# A minibinder against a bacterial YCII-related domain-containing protein

The target is a YCII-related domain-containing protein from bacteria.

Target sequence: MKKGDKLFVRIDYKNNELETTSQDFQDHVEYLKGVAAERYFVGGGFNNATSGMIIFEAKDLEDAKLISQKDPIIERNLYTTEVYEWELLILSDF

Starting binder sequence: MSEFVRLMEQLKATDDVEEQKRLLIEASKVGDEMIRERKGLDDPEIKKALDELNIYERRAFISGEDPDLVEALANN

The two are predicted to dock like this:
């Protein structure tokens, strides 16, 4: 990973009208493991909020949005998602 | 105080790993049942506890460190 590279940042927000079951989370994690198997991918959940953040490679913003829309928690309207194109400008030299 | 909220309070209070696993499985079962039955979901205290449960479940599924825990949660 180097300066000038582009990644896509996805941030999910819980739909307060619906609740996510344990099966929904299993389906979500299985989907993301498949996405992560094909590309650079970093994902996590915030321990102090219901939202989550995922950073991953994609062809372009449209591709990143399609990948995100296919996630079971987005497809089932349990969460809404925002997807941003993120250019890497500052990197550690380690 | 509802059984579900009590379970979540107990889960948050324990440092015992085996108690944490047991309480998470039980809280997940009760929470999934409440969601399926649409029972109590308008109560702000229950909604907050469901949000907290979701954080614990997400950690368990993502880490995958305990396959038996993951299977138990998935089979609720």
């Amino acid at each position: 990973m180097k300066k000038g590279d582009k990644l896509f940042v996805r941030i999910d927000y819980k739909n307060n009208e619906l609740e996510t079951t344990s099966q929904d989370f299993q389906d979500h994690v299985e989907y993301l493991k498949g996405v992560a198997a094909e590309r650079y991918f970093v994902g996590g959940g915030f321990n102090n909020a219901t939202s989550g953040m995922i950073i991953f490679e994609a062809k372009d913003l449209e591709d990143a949005k399609l990948i995100s829309q296919k996630d079971p928690i987005i497809e089932r309207n349990l969460y809404t998602t925002e997807v941003y194109e993120w250019e890497l400008l500052i990197l550690s030299d380690f | 105080m509802s059984e579900f909220v009590r379970l979540m309070e107990q889960l948050k209070a324990t440092d015992d790993v085996e108690e944490q696993k047991r309480l998470l499985i039980e809280a997940s079962k009760v929470g999934d049942e409440m969601i399926r039955e649409r029972k109590g979901l308008d109560d702000p205290e229950i909604k907050k506890a469901l949000d907290e449960l979701n954080i614990y479940e997400r950690r368990a599924f993502i880490s995958g460190e305990d396959p038996d825990l993951v299977e138990a949660l998935a089979n609720n």

All structures and binding effects here are computed estimates that only experiments could confirm.

## The binder's third helix and the target's loop around Asn47

Round 1 brings three replacements to the binder, p.Ile55Tyr, p.Arg58Gln and p.Ala74Ser, and computed binding goes down. Tyr55 and Ser74 form hydrogen bonds with the target's Asn47 and Gln26, respectively, where the old side chains simply rested against them. Gln58, however, settles on the target's Phe25, giving up arginine's contact with Gly45 and its hydrogen bond to the Phe46 backbone. Leaving that loop may outweigh the new bonds, though the effects cannot be separated. The starting design remains the parent sequence, the best so far and the basis for the next round.

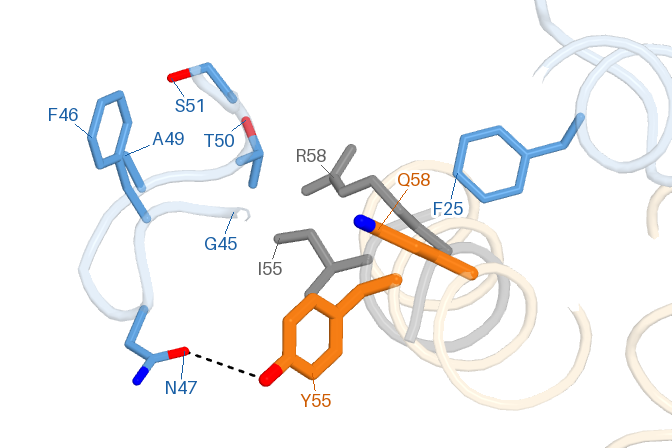
Replacements p.Arg58Gln and p.Ile55Tyr near the target's Phe25, Gly45, Phe46 and Asn47, with old side chains gray, new ones orange and target residues blue. The close-ups each come from a single predicted structure, whose polar contacts are dashed; the text counts only contacts that most of the models share.

Round 2 combines p.Asp51Arg, p.Arg58Gln and p.Asn76Arg. Computed binding goes down sharply, and the binder cannot be placed reliably. In the parent sequence, Asp51 forms a salt bridge with the target's Lys14, so an arginine could turn attraction into repulsion. The other replacements may share the blame.

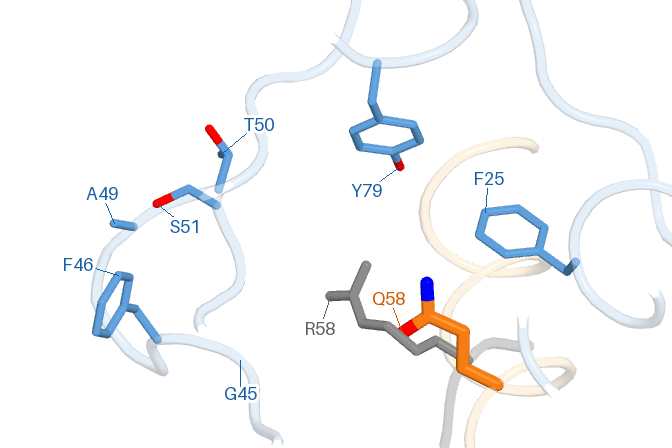
Replacement p.Arg58Gln with the target's Phe25, Gly45 and Phe46.

## Around the target's Ser22

With p.Glu57Pro in round 3, computed binding goes far down. Glu57 lies against the target's Ser22, whereas the variant has no dependable bound structure. Proline lacks the backbone NH that a helix needs for hydrogen bonding, so it probably distorts helix 3, which carries much of the binder's interface.

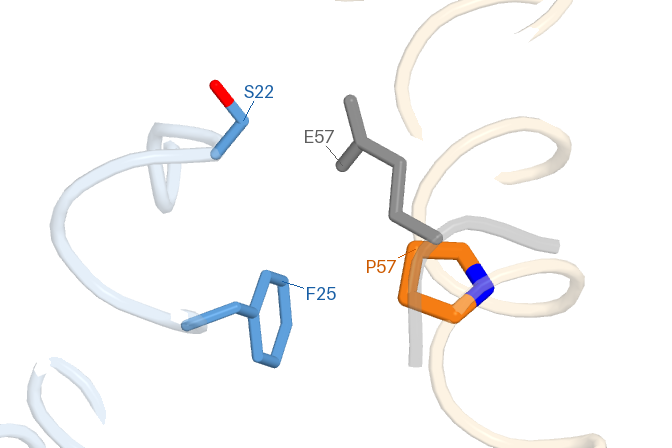
Replacement p.Glu57Pro beside the target's Ser22 and Phe25.

Round 4 tests p.Phe61Tyr, and computed binding goes down. The binder's Phe61 nestles among the target's Ser22, Phe25, Gln26 and Val29. Tyrosine keeps the last three contacts and hydrogen-bonds to Ser22 through both its side chain and backbone, but the binder's Asp51 loses its salt bridge with the target's Lys14. Accommodating the hydroxyl may shift the binder enough to cost more than it gains.

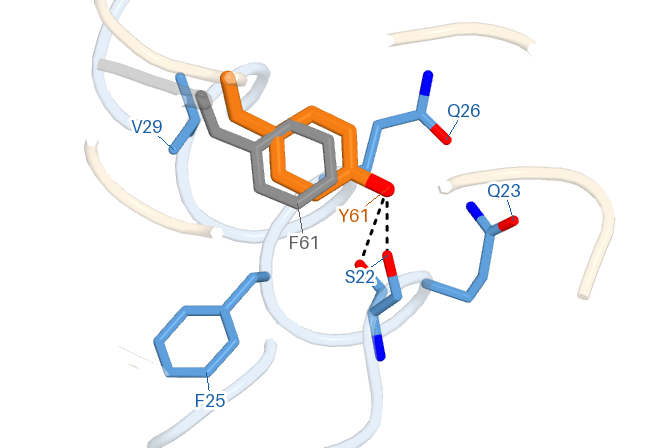
Replacement p.Phe61Tyr among the target's Ser22, Phe25, Gln26 and Val29.

In round 5, p.Asp32Ala sends computed binding steeply down. The binder's Asp32 sits on helix 2, touching the target's Thr21 and hydrogen-bonding to the backbone and side chain of Ser22. Alanine's methyl group cannot make those bonds, which may be why this variant finds no clear placement.

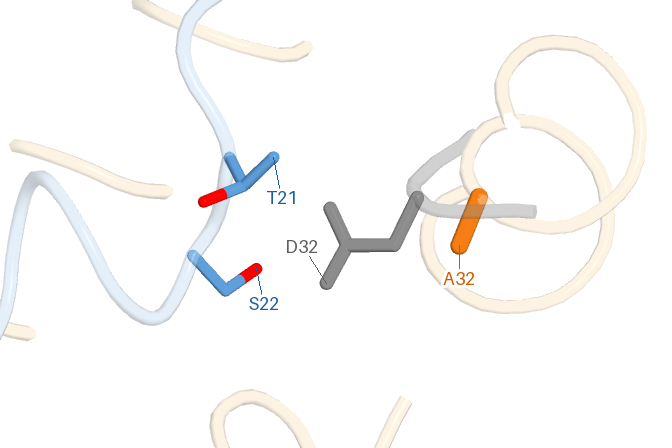
Replacement p.Asp32Ala next to the target's Thr21 and Ser22.

Round 6 introduces p.Ser28Leu, p.Arg58Leu and p.Asn76Glu. Again computed binding goes down by a wide margin, leaving the bound arrangement uncertain. The binder's Ser28 and Asn76 only graze the target's Ser22, while Arg58 reaches the Phe46 backbone with a hydrogen bond that leucine's side chain cannot supply. That loss is a plausible cause, as is crowding from Leu28.

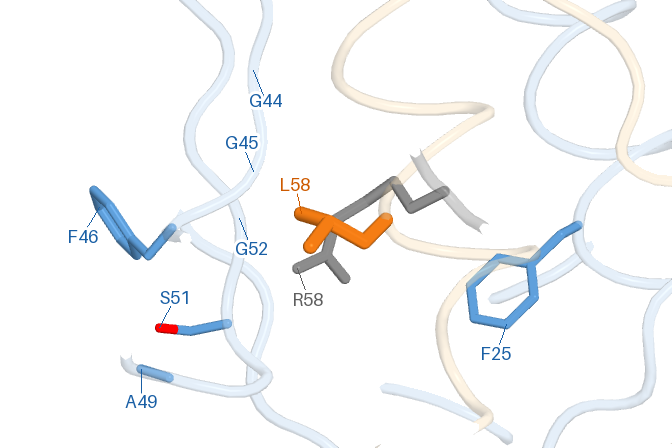
Replacement p.Arg58Leu near the target's Gly45 and Phe46, with the variant superimposed on the earlier design's pose.

## The target's Asn47, Lys14 and Thr21

Round 7 takes p.Ile55Tyr alone, and computed binding goes down. Isoleucine fits against the target's Asn47, but the tyrosine hardly meets it, and the binder's Arg59 loses its hydrogen bond to that same residue. The ring seems to suit this spot less well than a compact, branched side chain, and it may have contributed to the decline in round 1.

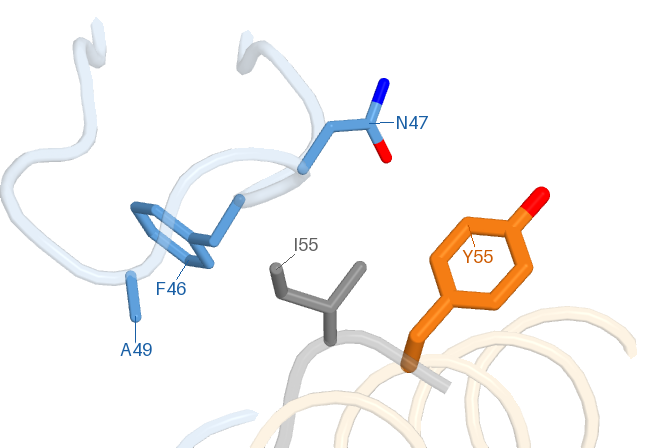
Replacement p.Ile55Tyr beside the target's Phe46, Asn47 and Ala49.

For p.Asp51Glu, in round 8, computed binding goes a long way down. The binder's Asp51 touches the target's Thr50 and pairs with Lys14, while lying close to the negatively charged Glu19. Glutamate keeps the charge but adds a methylene group, which in this parent sequence might bring it too near Glu19. No trustworthy complex emerges to check that idea.

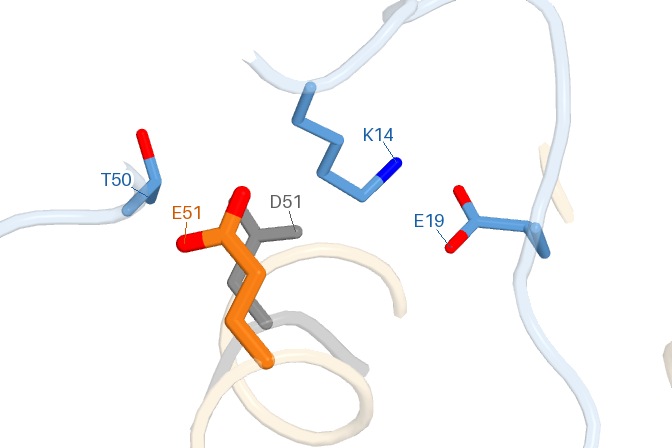
Replacement p.Asp51Glu among the target's Lys14, Glu19 and Thr50.

Round 9 tries p.Asp32Ser: computed binding goes down heavily, and the binder's position is unresolved. Serine can form hydrogen bonds, but it is shorter than aspartate and uncharged. With the rest of the binder unchanged, a hydroxyl apparently cannot reproduce the carboxylate's hold on the target's Ser22.

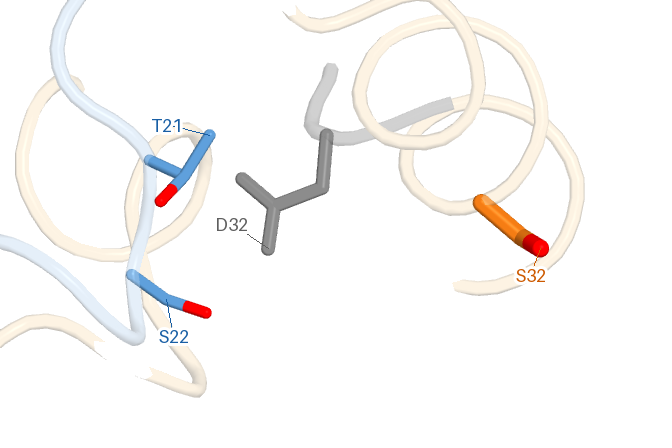
Replacement p.Asp32Ser near the target's Thr21 and Ser22, with the variant overlaid on the earlier design's pose.

## The target's stretch from Glu19 to Gln26

Round 10 makes p.Glu57Arg, and computed binding goes up. Where glutamate only leaned on the target's Ser22, arginine lies along Thr21 and Ser22 and hydrogen-bonds to the Thr20 backbone. Its length and hydrogen-bond donors suit a backbone carbonyl, and its positive charge may suit this acidic stretch. The gain comes even though the binder's Asp32 loses its bond to the side chain of the target's Ser22, and Arg58 its contact with the target's Gly45. Arg57 is carried forward in the new parent sequence.

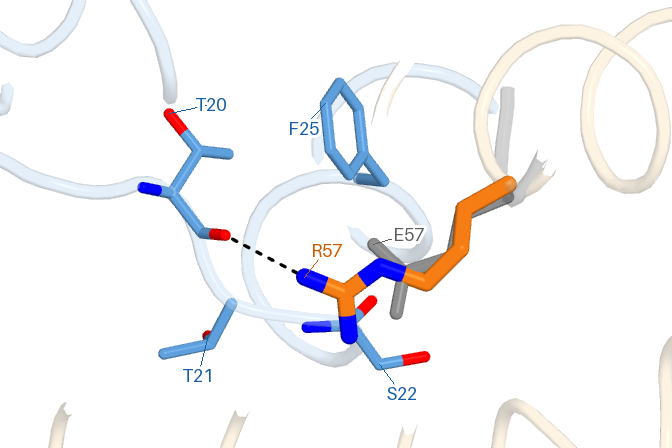
Replacement p.Glu57Arg alongside the target's Thr20, Thr21, Ser22 and Phe25.

In round 11, computed binding goes down with p.Ala74Leu. Alanine, on the binder's helix 4, scarcely reaches the target's Ser22, Gln23 and Gln26, whereas leucine presses against them. The Asp32 and Arg58 contacts lost in the previous round also return. These contacts do not explain the decline, and the parent sequence keeps Ala74.

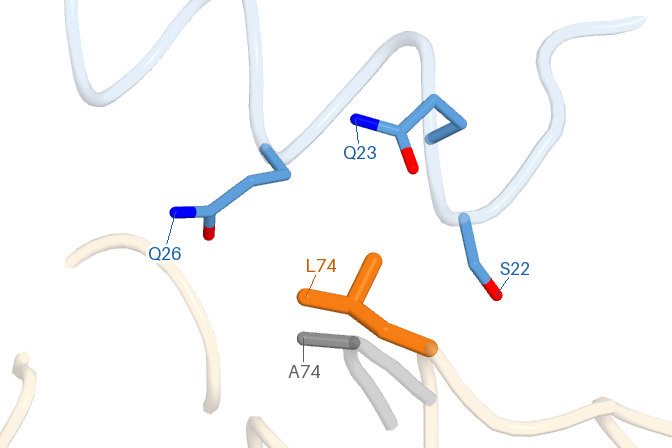
Replacement p.Ala74Leu facing the target's Ser22, Gln23 and Gln26.

Round 12 tests p.Ile35Ser, and computed binding goes down sharply. The binder's Ile35 covers the target's Glu19 and Thr21, which serine is too small to do more than brush. Ile55 and Arg58 of the binder find new contacts, while its Arg59 lets go of the target's Asn47. Even polar residues offer carbon surfaces to pack against, and losing that packing probably unsettles the interface.

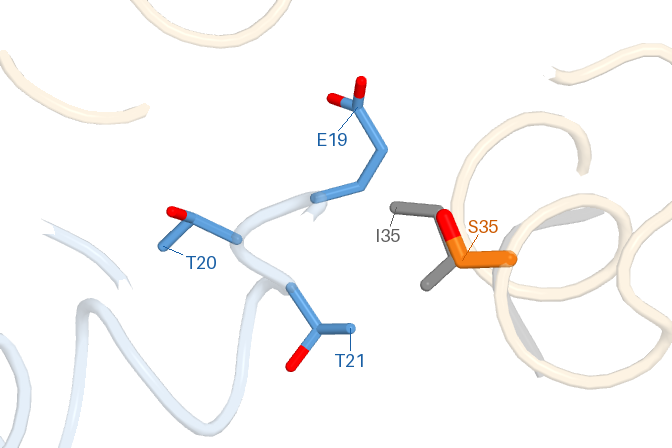
Replacement p.Ile35Ser opposite the target's Glu19, Thr20 and Thr21.

## The target's His28 patch and the region around Glu19

Round 13 joins p.Ser2Asn, p.Ile62Tyr and p.Ala74Leu, and computed binding goes up. The binder's position 2 makes no lasting target contact in either form. Ile62 only skims the target's Val29 and Gly44, whereas Tyr62 fits against these and His28, to which it also hydrogen-bonds. Leu74 meets the target's Ser22 and Gln26. Elsewhere, the binder's Asp32 regains its bond to the Ser22 side chain, and Arg57 trades the target's Thr21 and Ser22 for Phe25.

Since Leu74 alone was unfavorable, a tyrosine filling unused space is an attractive explanation, but no variant isolates it. All three replacements enter the parent sequence.

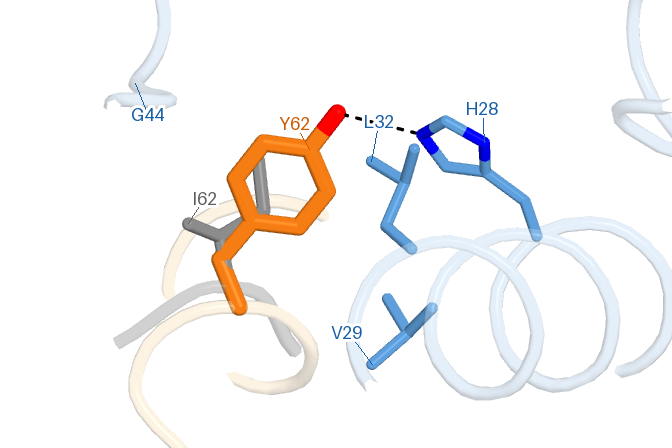
Replacement p.Ile62Tyr with the target's His28, Val29, Leu32 and Gly44.

Round 14 combines p.Asp32Gly, p.Lys47Arg and p.Asp51Glu, and computed binding stays about level. Gly32 abandons the target's Thr21 and Ser22. Arg47 keeps lysine's hydrogen bond to the target's Asn16 backbone but switches its salt bridge from Glu19 to Glu17, while the binder's Arg36 takes up Glu19. Glu51 still touches the target's Thr50, without aspartate's close approach to Glu19. Packing also shifts at the binder's Ile35, Leu50 and Asn54.

This rearrangement may compensate for losing Asp32 and lengthening Asp51, each very costly alone in the starting design. The effect of a replacement evidently depends on its surroundings. The parent sequence is unchanged.

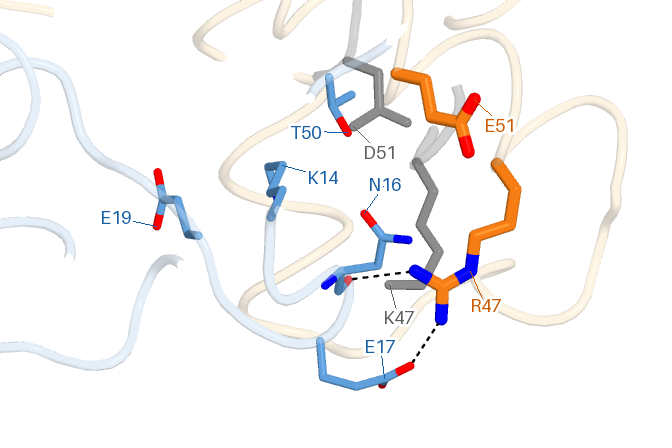
Replacements p.Lys47Arg and p.Asp51Glu near the target's Lys14, Asn16, Glu17, Glu19 and Thr50.

Round 15 applies p.Ser28Arg, p.Val70Ala and p.Asn76Asp. Computed binding goes far down, with no reliable model of the complex. The original residues make only glancing contacts, Ser28 and Asn76 with the target's Ser22 and Val70 with its Gln26, so lost contacts explain little. As in round 6, position 28 grows and position 76 turns acidic, but neither change is tested alone.

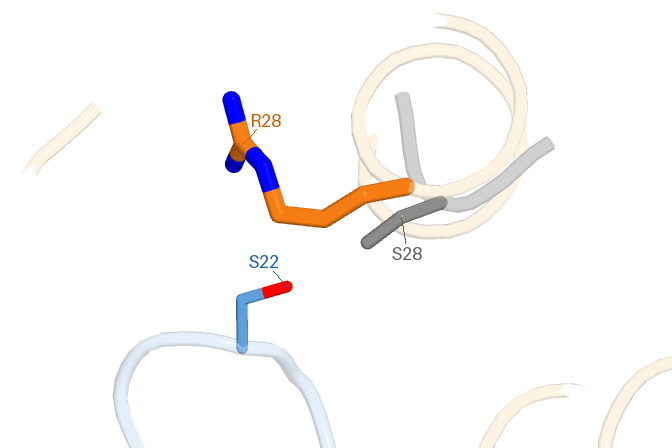
Replacement p.Ser28Arg near the target's Ser22.

After p.Asn54Glu in round 16, computed binding goes down. Like asparagine, glutamate touches the target's Phe25, and it adds a salt bridge with Lys14 and a hydrogen bond to Tyr79. Yet it also brings a negative charge near the target's Glu19, and the binder's Asp32 loses its hold on Thr21 and Ser22. Those costs appear to exceed the gains, including new packing by the binder's Ile55 and Arg58.

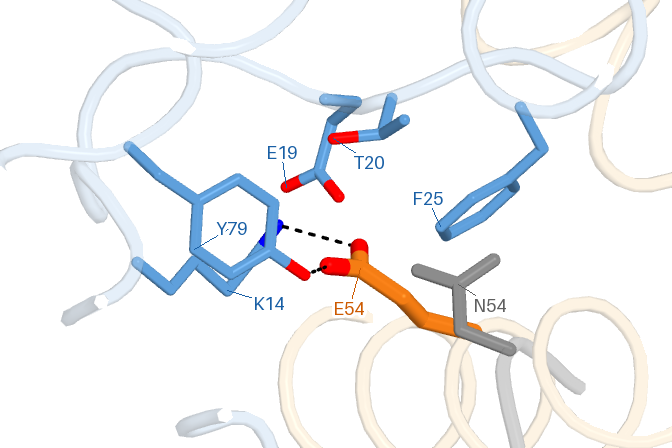
Replacement p.Asn54Glu among the target's Lys14, Glu19, Phe25 and Tyr79.

Round 17 brings together p.Lys47Ile, p.Asp51Glu and p.Leu73Phe, and computed binding goes steeply down. The variant cannot be positioned with any certainty. Isoleucine's side chain can offer neither lysine's salt bridge to the target's Glu19 nor its hydrogen bond to the Asn16 backbone, so Glu51 now lacks the positive neighbor it had in round 14. The bulkier Phe73 might also disturb the backbone hydrogen bond that Leu73 makes to the target's Ser22. The individual contributions remain unknown.

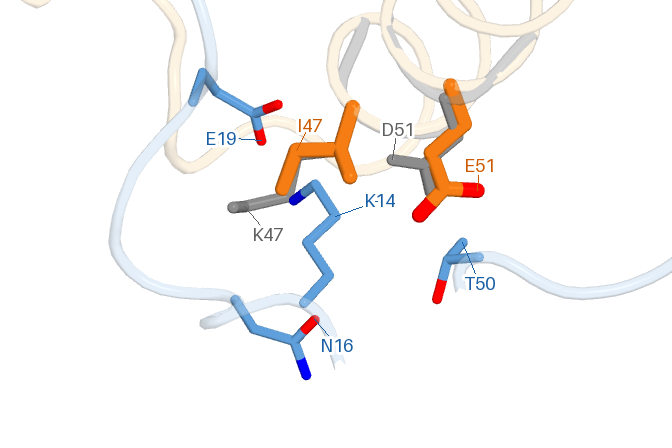
Replacements p.Asp51Glu and p.Lys47Ile near the target's Lys14, Asn16, Glu19 and Thr50.

## The whole interface

The best design overall comes from round 13 and carries p.Ser2Asn, p.Glu57Arg, p.Ile62Tyr and p.Ala74Leu. Its computed binding is far above that of the starting design, and its interface is modelled with confidence.

Final binder sequence: MNEFVRLMEQLKATDDVEEQKRLLIEASKVGDEMIRERKGLDDPEIKKALDELNIYRRRAFYSGEDPDLVEALLNN

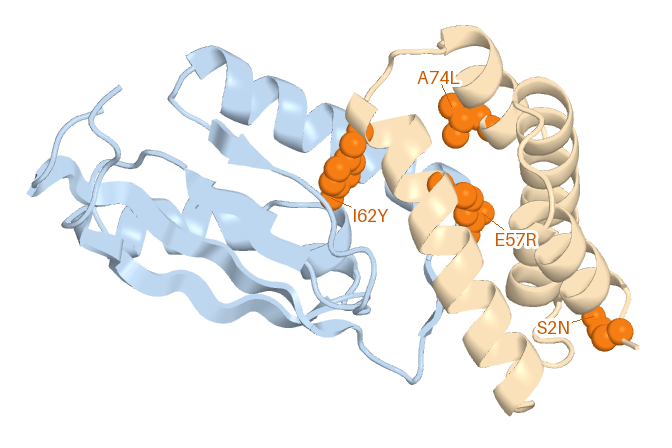
The final complex, with the target pale blue, the binder pale orange and side chains that differ from the start as orange spheres.

The predictions favor a binder that holds the target's Glu19 to Ser22 stretch through both hydrogen bonds and packing. That means aspartate at binder position 32 for Ser22, a sizable hydrophobic side chain at 35 for Glu19 and Thr21, and arginine at 57 for the Thr20 backbone. A positive residue at 47 appears to suit the nearby glutamates, with the short Asp51 and neutral Asn54 alongside it.

Along the target's helix, the predictions favor Phe61 against Phe25 and Gln26, and Tyr62 against His28 and Val29, although Tyr62 and Leu74 are supported only as part of their combination. On the target's loop from Gly45 to Asn47, the preferred design keeps the binder's compact Ile55 and its long Arg58 and Arg59.

The computed results argue against proline within helix 3, tyrosine at 55 or 61, serine at 35, extra negative charge near the target's Glu19, and changes to Asp32 or Asp51 without compensation nearby. A new hydrogen bond or salt bridge seems worthwhile only when the rest of the interface can accommodate it.